# A minibinder and an AcrR family regulator, edit by edit

Our target was an AcrR family transcriptional regulator from Weeksellaceae.

Target sequence: MKTKDLIIAVSSELLTEKGYNAFSYADISDRIKIKKASIHYYFPTKTDLGIAIIENHKTKIESLHSKQADLTAFERLHQLGQYYIHLINENKICLMGTLASDGNTIEPALKEKSMEFCQTILQHTIEILNTGIDDNQFKFIENTENKAIEILSSLMGLAQIGRIYPKEKVIEVIQGIVNQLK

Starting binder: MSASEAKKIKDKIYQLLGAAAEAGEEDDDEIIKKAEAILKEFDDDYFVFLKWFGDDLGDLVRARR

Computed backbone of the complex, before any changes:
């Protein structure tokens, strides 16, 4: 186990629970019982940590193409919906949503990495939709990029609303978004 | 499994691995075995949801192999 990777993992949890601006190195230290000096050794600034969190998430999204090679386009979209349902049940929001909310206060280097991450998720979603159209699994009239933005924006917004609105209703809406494309 | 129960299991792993890191014991085989045992406390349905997007804890434990 690398201590650097442990810090990234717990910081990803804190980021999706509290948002980027709201968590601190003290929160990391309290949760995993390591000294703040050890955290500063691996990540001299919070921007350095934020970039590392983004790169970790980006790598996971990029790996989905091969990991989900045997899934249909509908199954891939269903898994994306299930990820957001999981976030809602834990009172979390996705990485893209929290970085967008804080986008006017984060440093330019972190904002640039955040934009690259958002493009990675968008391209993943476009690939799912294009595959589903090609395989006759999806029916919609919109341009695929516009549909992907609509779906991602809806999922992000529903995860945020799920922190203050009845979760059962929000989950029902997510399931409807996925099923309506059949 | 409830979000509260899942958080408790995650915190067990985080605190075990954090203590190992502070003690210079991050490569200890018994710590890895304990972490693997704690991962099994997740129910299968919960762990399956994390499979694609959120299995950082499994990756930490498996990366020592």
């Amino acid at each position: 186990m690398k201590t650097k990777d442990l810090i990234i993992a717990v910081s990803s949890e804190l980021l999706t629970e509290k948002g980027y601006n709201a968590f601190s190195y003290a929160d990391i230290s309290d949760r995993i019982k390591i000294k703040k000096a050890s955290i500063h050794y691996y990540f001299p600034t919070k921007t350095d940590l934020g970039i590392a969190i983004i790169e970790n998430h980006k790598t996971k999204i990029e790996s989905l193409h091969s990991k989900q090679a045997d899934l249909t386009a509908f199954e891939r979209l269903h898994q994306l919906g299930q990820y957001y349902i999981h976030l809602i049940n834990e009172n979390k929001i996705c990485l893209m949503g929290t970085l967008a909310s804080d986008g006017n206060t984060i440093e330019p280097a972190l904002k640039e990495k955040s934009m690259e991450f958002c493009q990675t998720i968008l391209q993943h979603t476009i690939e799912i939709l294009n595959t589903g159209i090609d395989d006759n699994q999806f029916k919609f009239i919109e341009n695929t990029e516009n549909k992907a933005i609509e779906i991602l924006s809806s999922l992000m917004g529903l995860a945020q609303i799920g922190r203050i609105y009845p979760k059962e209703k929000v989950i029902e809406v997510i399931q409807g978004i996925v099923n309506q494309l059949k | 499994m409830s979000a509260s129960e899942a958080k408790k299991i995650k915190d067990k792993i985080y605190q075990l691995l954090g203590a190992a890191a502070e003690a210079g014991e991050e490569d200890d085989d018994e710590i890895i075995k304990k972490a693997e045992a704690i991962l099994k406390e997740f129910d299968d349905d919960y762990f399956v949801f994390l499979k694609w997007f959120g299995d950082d804890l499994g990756d930490l434990v498996r990366a020592r192999r």

Every structure and binding effect here was computed, and none was measured.

## The first helix and the target's Glu13 and Glu90

We began with Ala3→Leu, Asp55→Glu and Arg64→Lys in the binder, which together severely compromised predicted affinity. Ala3 had rested against the target's Glu90, whereas leucine only grazed it and Asn89. Glu55 lay near the target's Glu13, another negative charge, and Lys64 lost arginine's faint contact with the target's Met1. Salt bridges from the binder's Lys10 and Asp11 to the target's Glu90 and Arg31 also disappeared, perhaps because the first helix shifted. We kept the starting design.

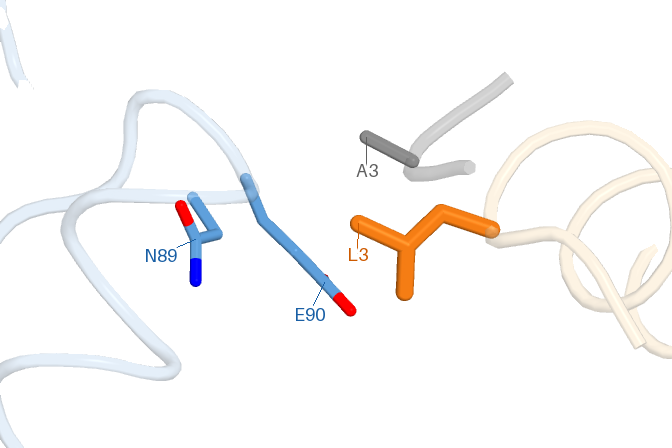
Ala3→Leu beside the target's Asn89 and Glu90, with the old side chain gray, the new one orange and target residues blue. In every panel, a dashed line is a polar contact in that particular model; the text counts only contacts that most of the models share.

Given Lys10→Gly, Asp27→Leu and Asp59→Glu, the binder was predicted to bind far less readily, and could not be placed reliably. Lys10 had formed salt bridges with the target's Glu13 and Glu90. Glycine offers no charge and tends to loosen helices, making it a plausible culprit. But the other edits also altered a light touch on the target's Met1 and a salt bridge to its Lys60, respectively.

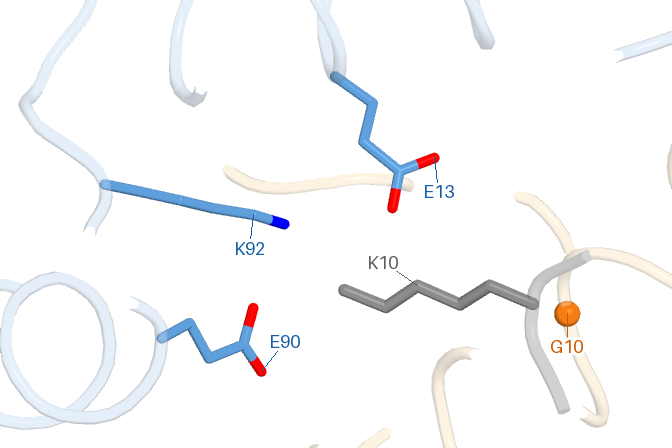
Lys10→Gly with the target's Glu13, Glu90 and Lys92.

Predicted binding by the Ala6→Ile, Ala21→Val and Asp45→Glu mutant surpassed that of the starting design. Ile6 leaned on the target's Glu90, which alanine had scarcely reached. Val21 kept alanine's contact with the target's Thr3 and added Ile34, while Glu45 just brushed the target's His86. Elsewhere, the binder's Tyr14 gained a hydrogen bond to the backbone of the target's Ala9, and Glu22 lost one to the target's Ser38. Fuller packing may have outweighed such losses. This became the best design so far.

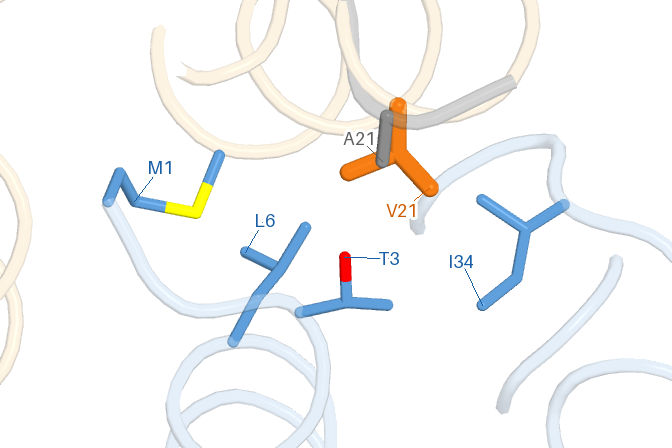
Ala21→Val with the target's Met1, Thr3, Leu6 and Ile34.

## The surface around the target's Leu6 and Ile34

For Tyr14→His with Tyr46→His, predicted binding was much lower, and the model found no convincing complex. Tyr14 had lain across the target's Leu6, Ala9, Val10, Glu13 and Ile32, hydrogen bonding to Glu13 and the Ala9 backbone. Tyr46 had hydrogen bonded to the target's Glu90. Histidine is shorter and more polar, so it probably could not match tyrosine's reach and nonpolar surface at one or both sites.

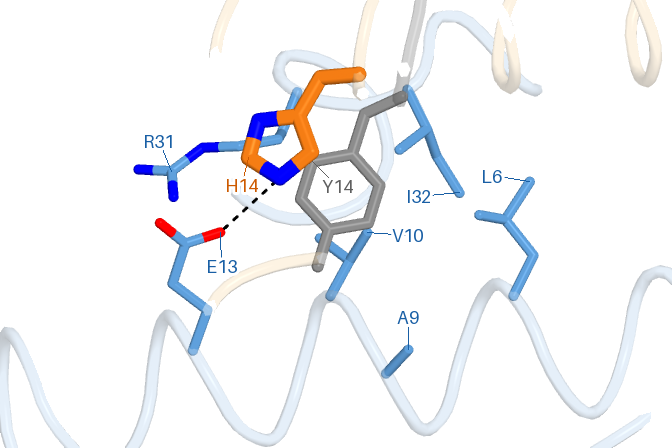
Tyr14→His among the target's Leu6, Ala9, Val10, Glu13, Arg31 and Ile32.

Leu17→Val and Asp59→Arg sharply reduced predicted affinity, leaving the binder's position uncertain. Leu17 had nestled against the target's Met1 and Leu6, which the shorter valine might struggle to reach. At position 59, arginine put a positive charge where aspartate had paired with the target's positive Lys60. Either could explain the loss.

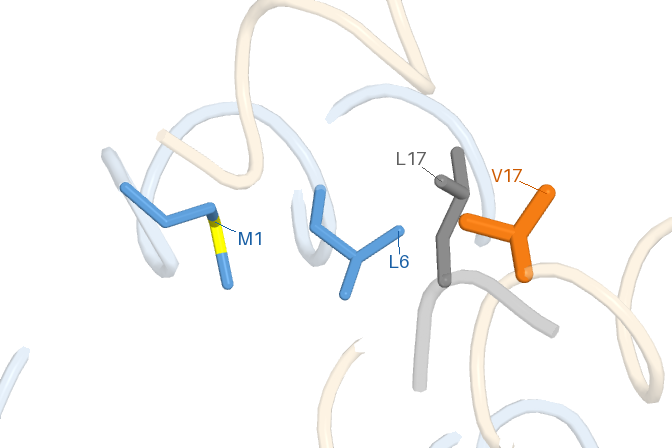
Leu17→Val beside the target's Met1 and Leu6.

With Val21→Ala and Ile31→Val, the binder was expected to bind about as before. Alanine still met the target's Thr3 but let go of Ile34, and the binder's Glu26 regained an earlier contact with the target's Met1. Position 31 stayed off the interface. This suggested that Val21 alone had not driven the earlier gain. The best design so far kept Val21 and Ile31.

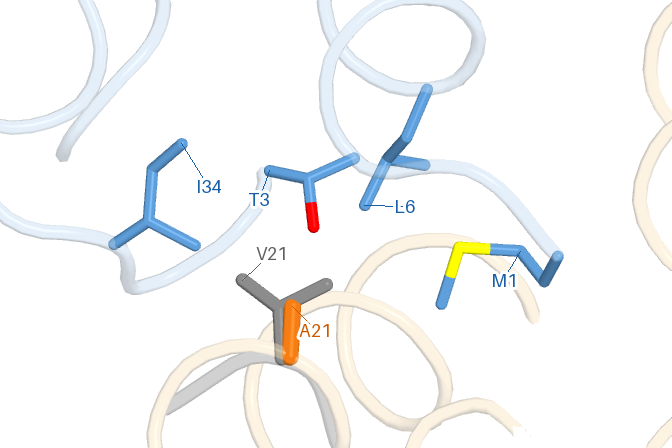
Val21→Ala with the target's Met1, Thr3, Leu6 and Ile34.

Modelled binding by the Tyr14→Gly and Gly18→Asp mutant trailed far behind the best design so far, with no dependable binding arrangement. Glycine removed the whole ring that had covered the patch around the target's Leu6, Val10 and Ile32. Gly18 had skimmed the target's Leu6, Ile32, Lys33 and Ile34, so aspartate presumably pushed a charge into a narrow, largely nonpolar space.

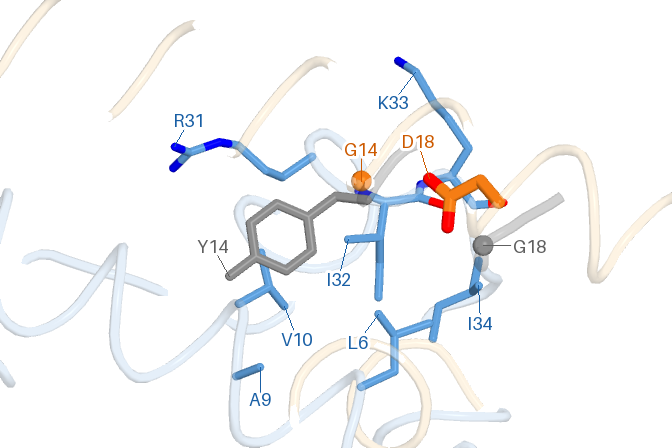
Tyr14→Gly and Gly18→Asp, laid onto the earlier design's pose, with the target's Leu6, Ala9, Val10 and Arg31 through Ile34.

For Glu22→Asp, Gly54→Glu and Asp55→Glu, computed binding was far lower, and the docking was unreliable. Glu22 had lain along the target's Ile34 and hydrogen bonded to the backbone of its Lys35. Aspartate keeps the charge but may have fallen short. The other edits sat in a binder loop near the target's Lys60, where replacing glycine could have strained the turn.

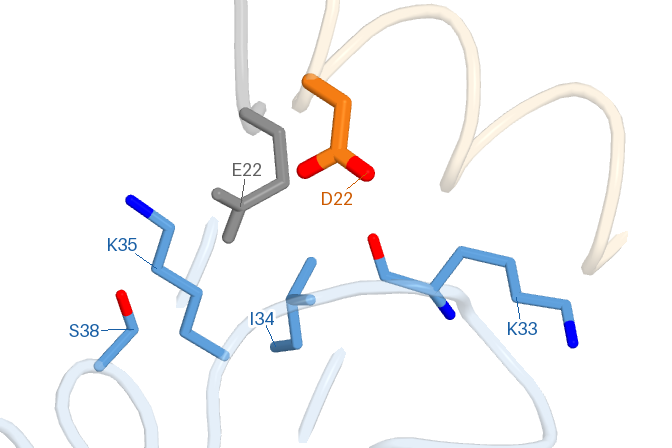
Glu22→Asp with the target's Lys33, Ile34, Lys35 and Ser38.

## The binder's second, third and fourth helices

Ile32→Met and Asp43→Ser boosted predicted affinity. From the binder's second helix, isoleucine had hardly reached the target's Met1, but the longer, flexible methionine settled against it. Position 43, in a loop, made no lasting contact either way. The added nonpolar contact was the likelier explanation, although removing a charge may have helped. Both edits joined the best design so far.

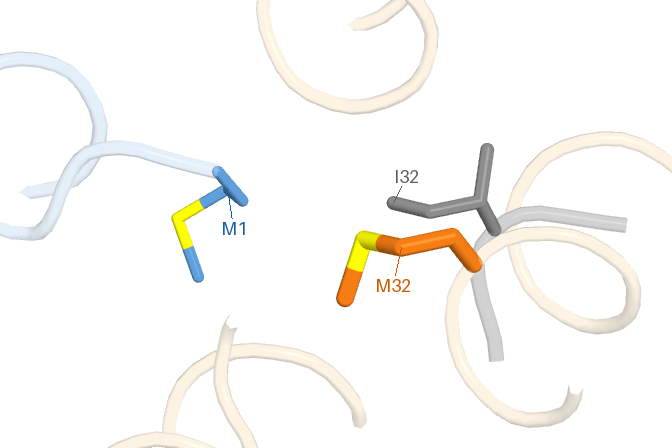
Ile32→Met next to the target's Met1.

Carrying Ser4→Glu and Trp52→Gln, the binder was expected to bind much less readily, and its placement became doubtful. Ser4 had been clear of the target. Trp52, on the third helix, had spread over the target's Lys67, Gln68, Leu71 and Gln79. Glutamine cannot supply that broad, flat surface, so losing the ring was the more probable cause.

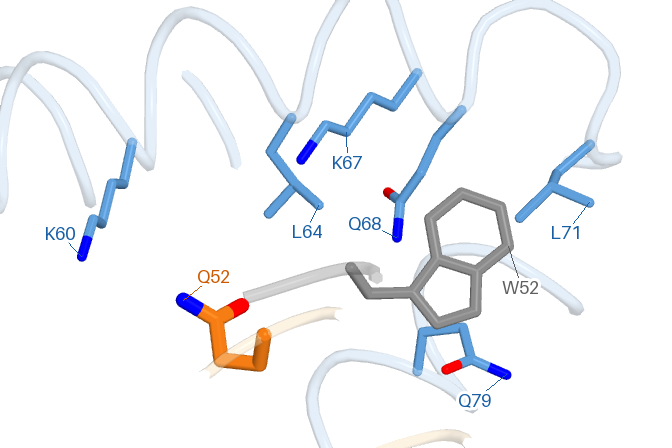
Trp52→Gln, laid onto the earlier design's pose, with the target's Lys60, Leu64, Lys67, Gln68, Leu71 and Gln79.

Predicted binding by the Lys7→Glu and Leu60→Ile mutant fell well below that of the best design so far, without a trustworthy complex. On paper, Glu7 should have relieved a repulsion between Lys7 and the target's Arg31. The binder's Leu60, however, had fitted against the target's Met1, Asp5 and Leu6, and isoleucine, branching closer to the backbone, may have fitted poorly. We could not separate the two effects.

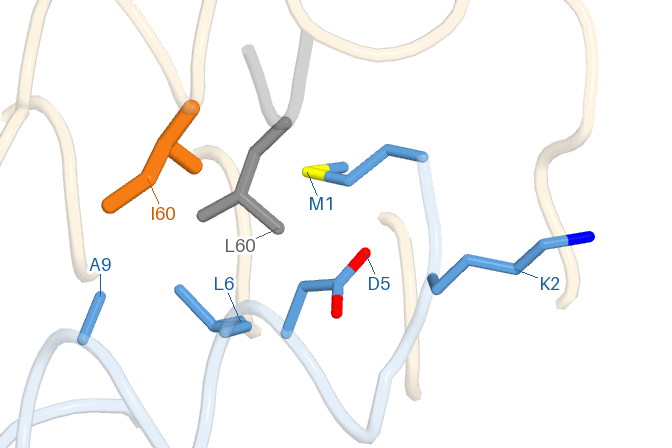
Leu60→Ile with the target's Met1, Lys2, Asp5, Leu6 and Ala9.

For Glu36→Arg with Gly58→Tyr, predicted binding was higher. Neither position held a contact with the target before or after, so direct interactions did not explain it. Replacing glycine may have steadied the fourth helix. Elsewhere, the backbones of the binder's Trp52 and Gly54 gained hydrogen bonds to the target's Lys67 and Lys60, respectively. Trp52 also drew away from the target's Gln68 and Leu71, and Lys10 lost its salt bridge to the target's Glu90. We carried both edits forward.

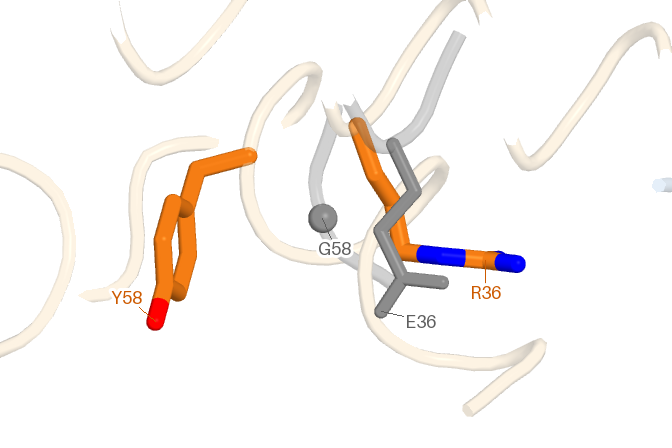
Glu36→Arg and Gly58→Tyr, with no target residue close enough to be drawn.

## Polar contacts and their neighbors

Glu22→Leu, Asp59→Leu and Leu60→Ile heavily compromised predicted affinity, and no clear binding mode emerged. Leucine could neither accept Glu22's hydrogen bond from the target's Lys35 backbone nor replace Asp59's salt bridge with the target's Lys60. Isoleucine again reshaped the side chain facing the target's Met1, Asp5 and Leu6. Any of these might have been responsible.

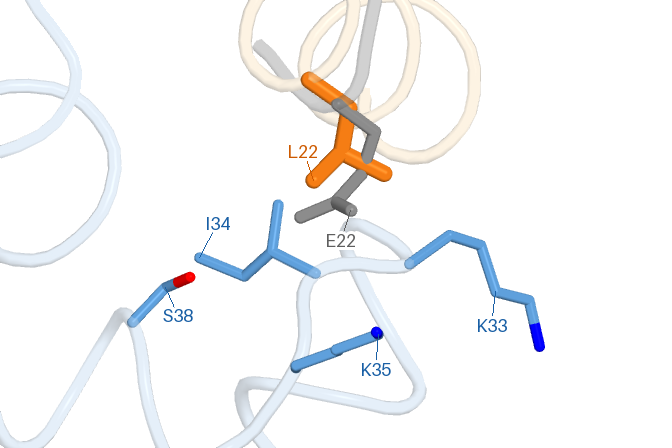
Glu22→Leu with the target's Lys33, Ile34, Lys35 and Ser38.

Fitted with Asp11→Leu and Glu26→Asp, the binder was predicted to bind much as before. Leu11 traded the salt bridge to the target's Arg31 for packing against the same residue, whose long side chain offers nonpolar surface too. Asp26 lost a backbone hydrogen bond to the target's Met1 and only skimmed Met1 and Thr3. Those polar contacts seemed replaceable, but neither edit was kept.

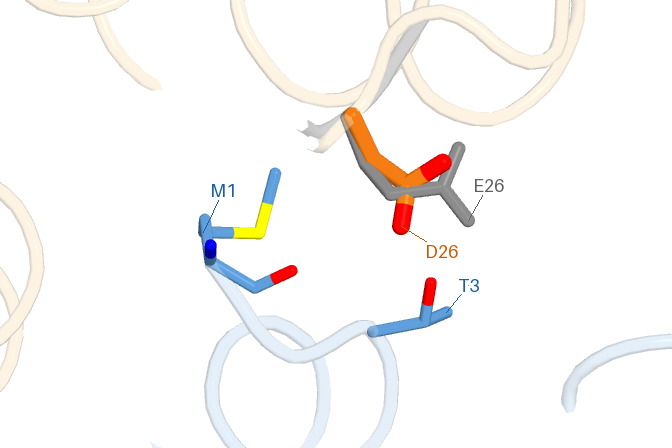
Glu26→Asp near the target's Met1 and Thr3.

Modelled binding by the Lys7→Glu and Gly54→Leu mutant lagged far behind the best design so far, with no reliable placement. Gly54's backbone had hydrogen bonded to the target's Lys60, and leucine, like glutamate earlier, may have distorted that loop. Glu7 had now appeared in two poor mutants. The target's acidic Glu17 lay nearby and might have offset any attraction to Arg31, though this edit was never tested alone.

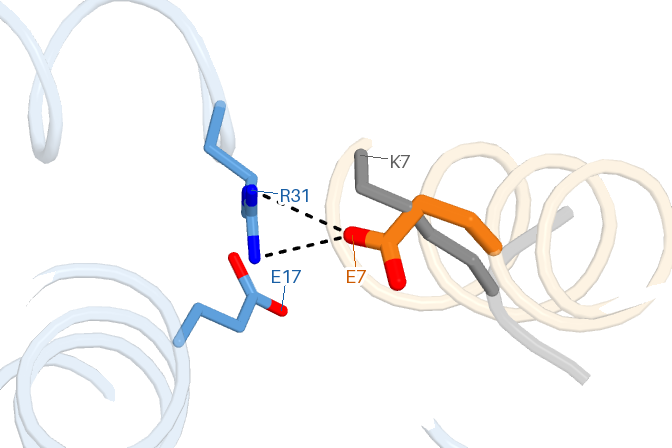
Lys7→Glu with the target's Glu17 and Arg31.

For Lys10→Tyr, Leu17→Gly and Tyr46→Glu, predicted binding was much lower, and the complex was again uncertain. Tyrosine gave up Lys10's salt bridge to the target's Glu13, and glycine removed the side chain that had met the target's Met1 and Leu6. Glu46 put an acid where tyrosine had donated a hydrogen bond to the target's acidic Glu90. Each plausibly contributed.

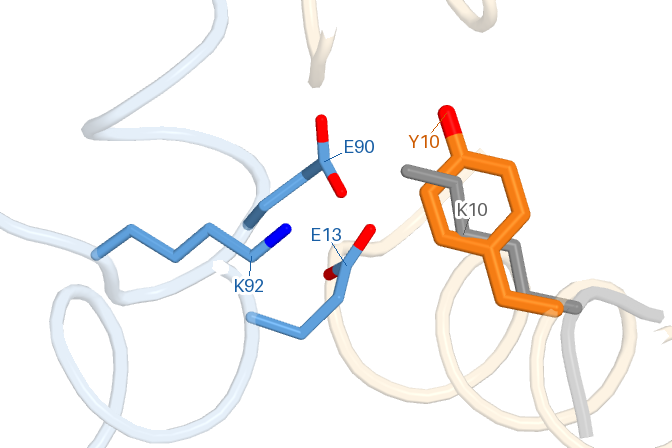
Lys10→Tyr, laid onto the earlier design's pose, with the target's Glu13, Glu90 and Lys92.

## The whole interface

The best design overall was the mutant that added Glu36→Arg and Gly58→Tyr, on top of Ala6→Ile, Ala21→Val, Asp45→Glu, Ile32→Met and Asp43→Ser. It was predicted to bind far better than the starting design, with a confidently modelled interface.

Final binder: MSASEIKKIKDKIYQLLGAAVEAGEEDDDEIMKKARAILKEFSDEYFVFLKWFGDDLYDLVRARR

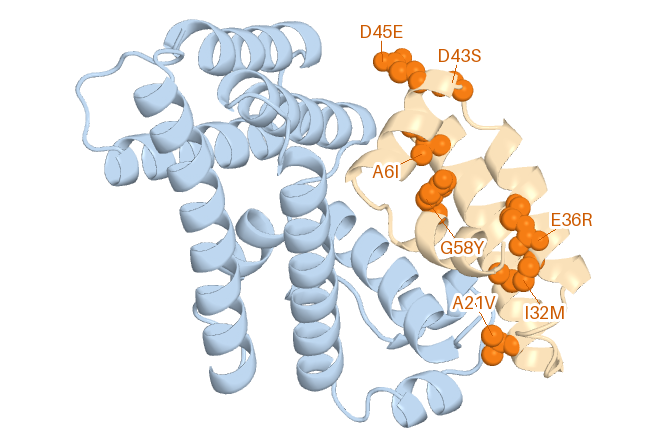
The final complex, with the target pale blue, the binder pale orange and side chains that differ from the start as orange spheres.

So what did this target want? Because edits always came in groups, each preference is an inference. The predictions favored nonpolar cover for the start of the target's chain, around Met1, Leu6 and Val10, supplied by the binder's Tyr14, Leu17, Met32 and Leu60, with a tiny residue at 18. They also favored large aromatics on the third helix: Trp52, alongside the unedited Phe49 and Phe53, covered the surface around the target's Leu64, Gln79 and Tyr83.

Among the binder's polar positions, they favored lysine at 10 for the target's Glu13, tyrosine at 46 for its Glu90, full-length glutamate at 22 for its Lys35 backbone, and aspartate at 59, beside Asp56, for its Lys60. Binder positions 11, 21 and 26 looked more forgiving.

The predictions argued against shrinking the aromatic and leucine anchors, putting isoleucine at 60, giving Gly18 or Gly54 a side chain, or changing those polar partners, even conservatively. What they favored was keeping that core while extending nonpolar contacts at its edges, as Ile6 and Met32 did.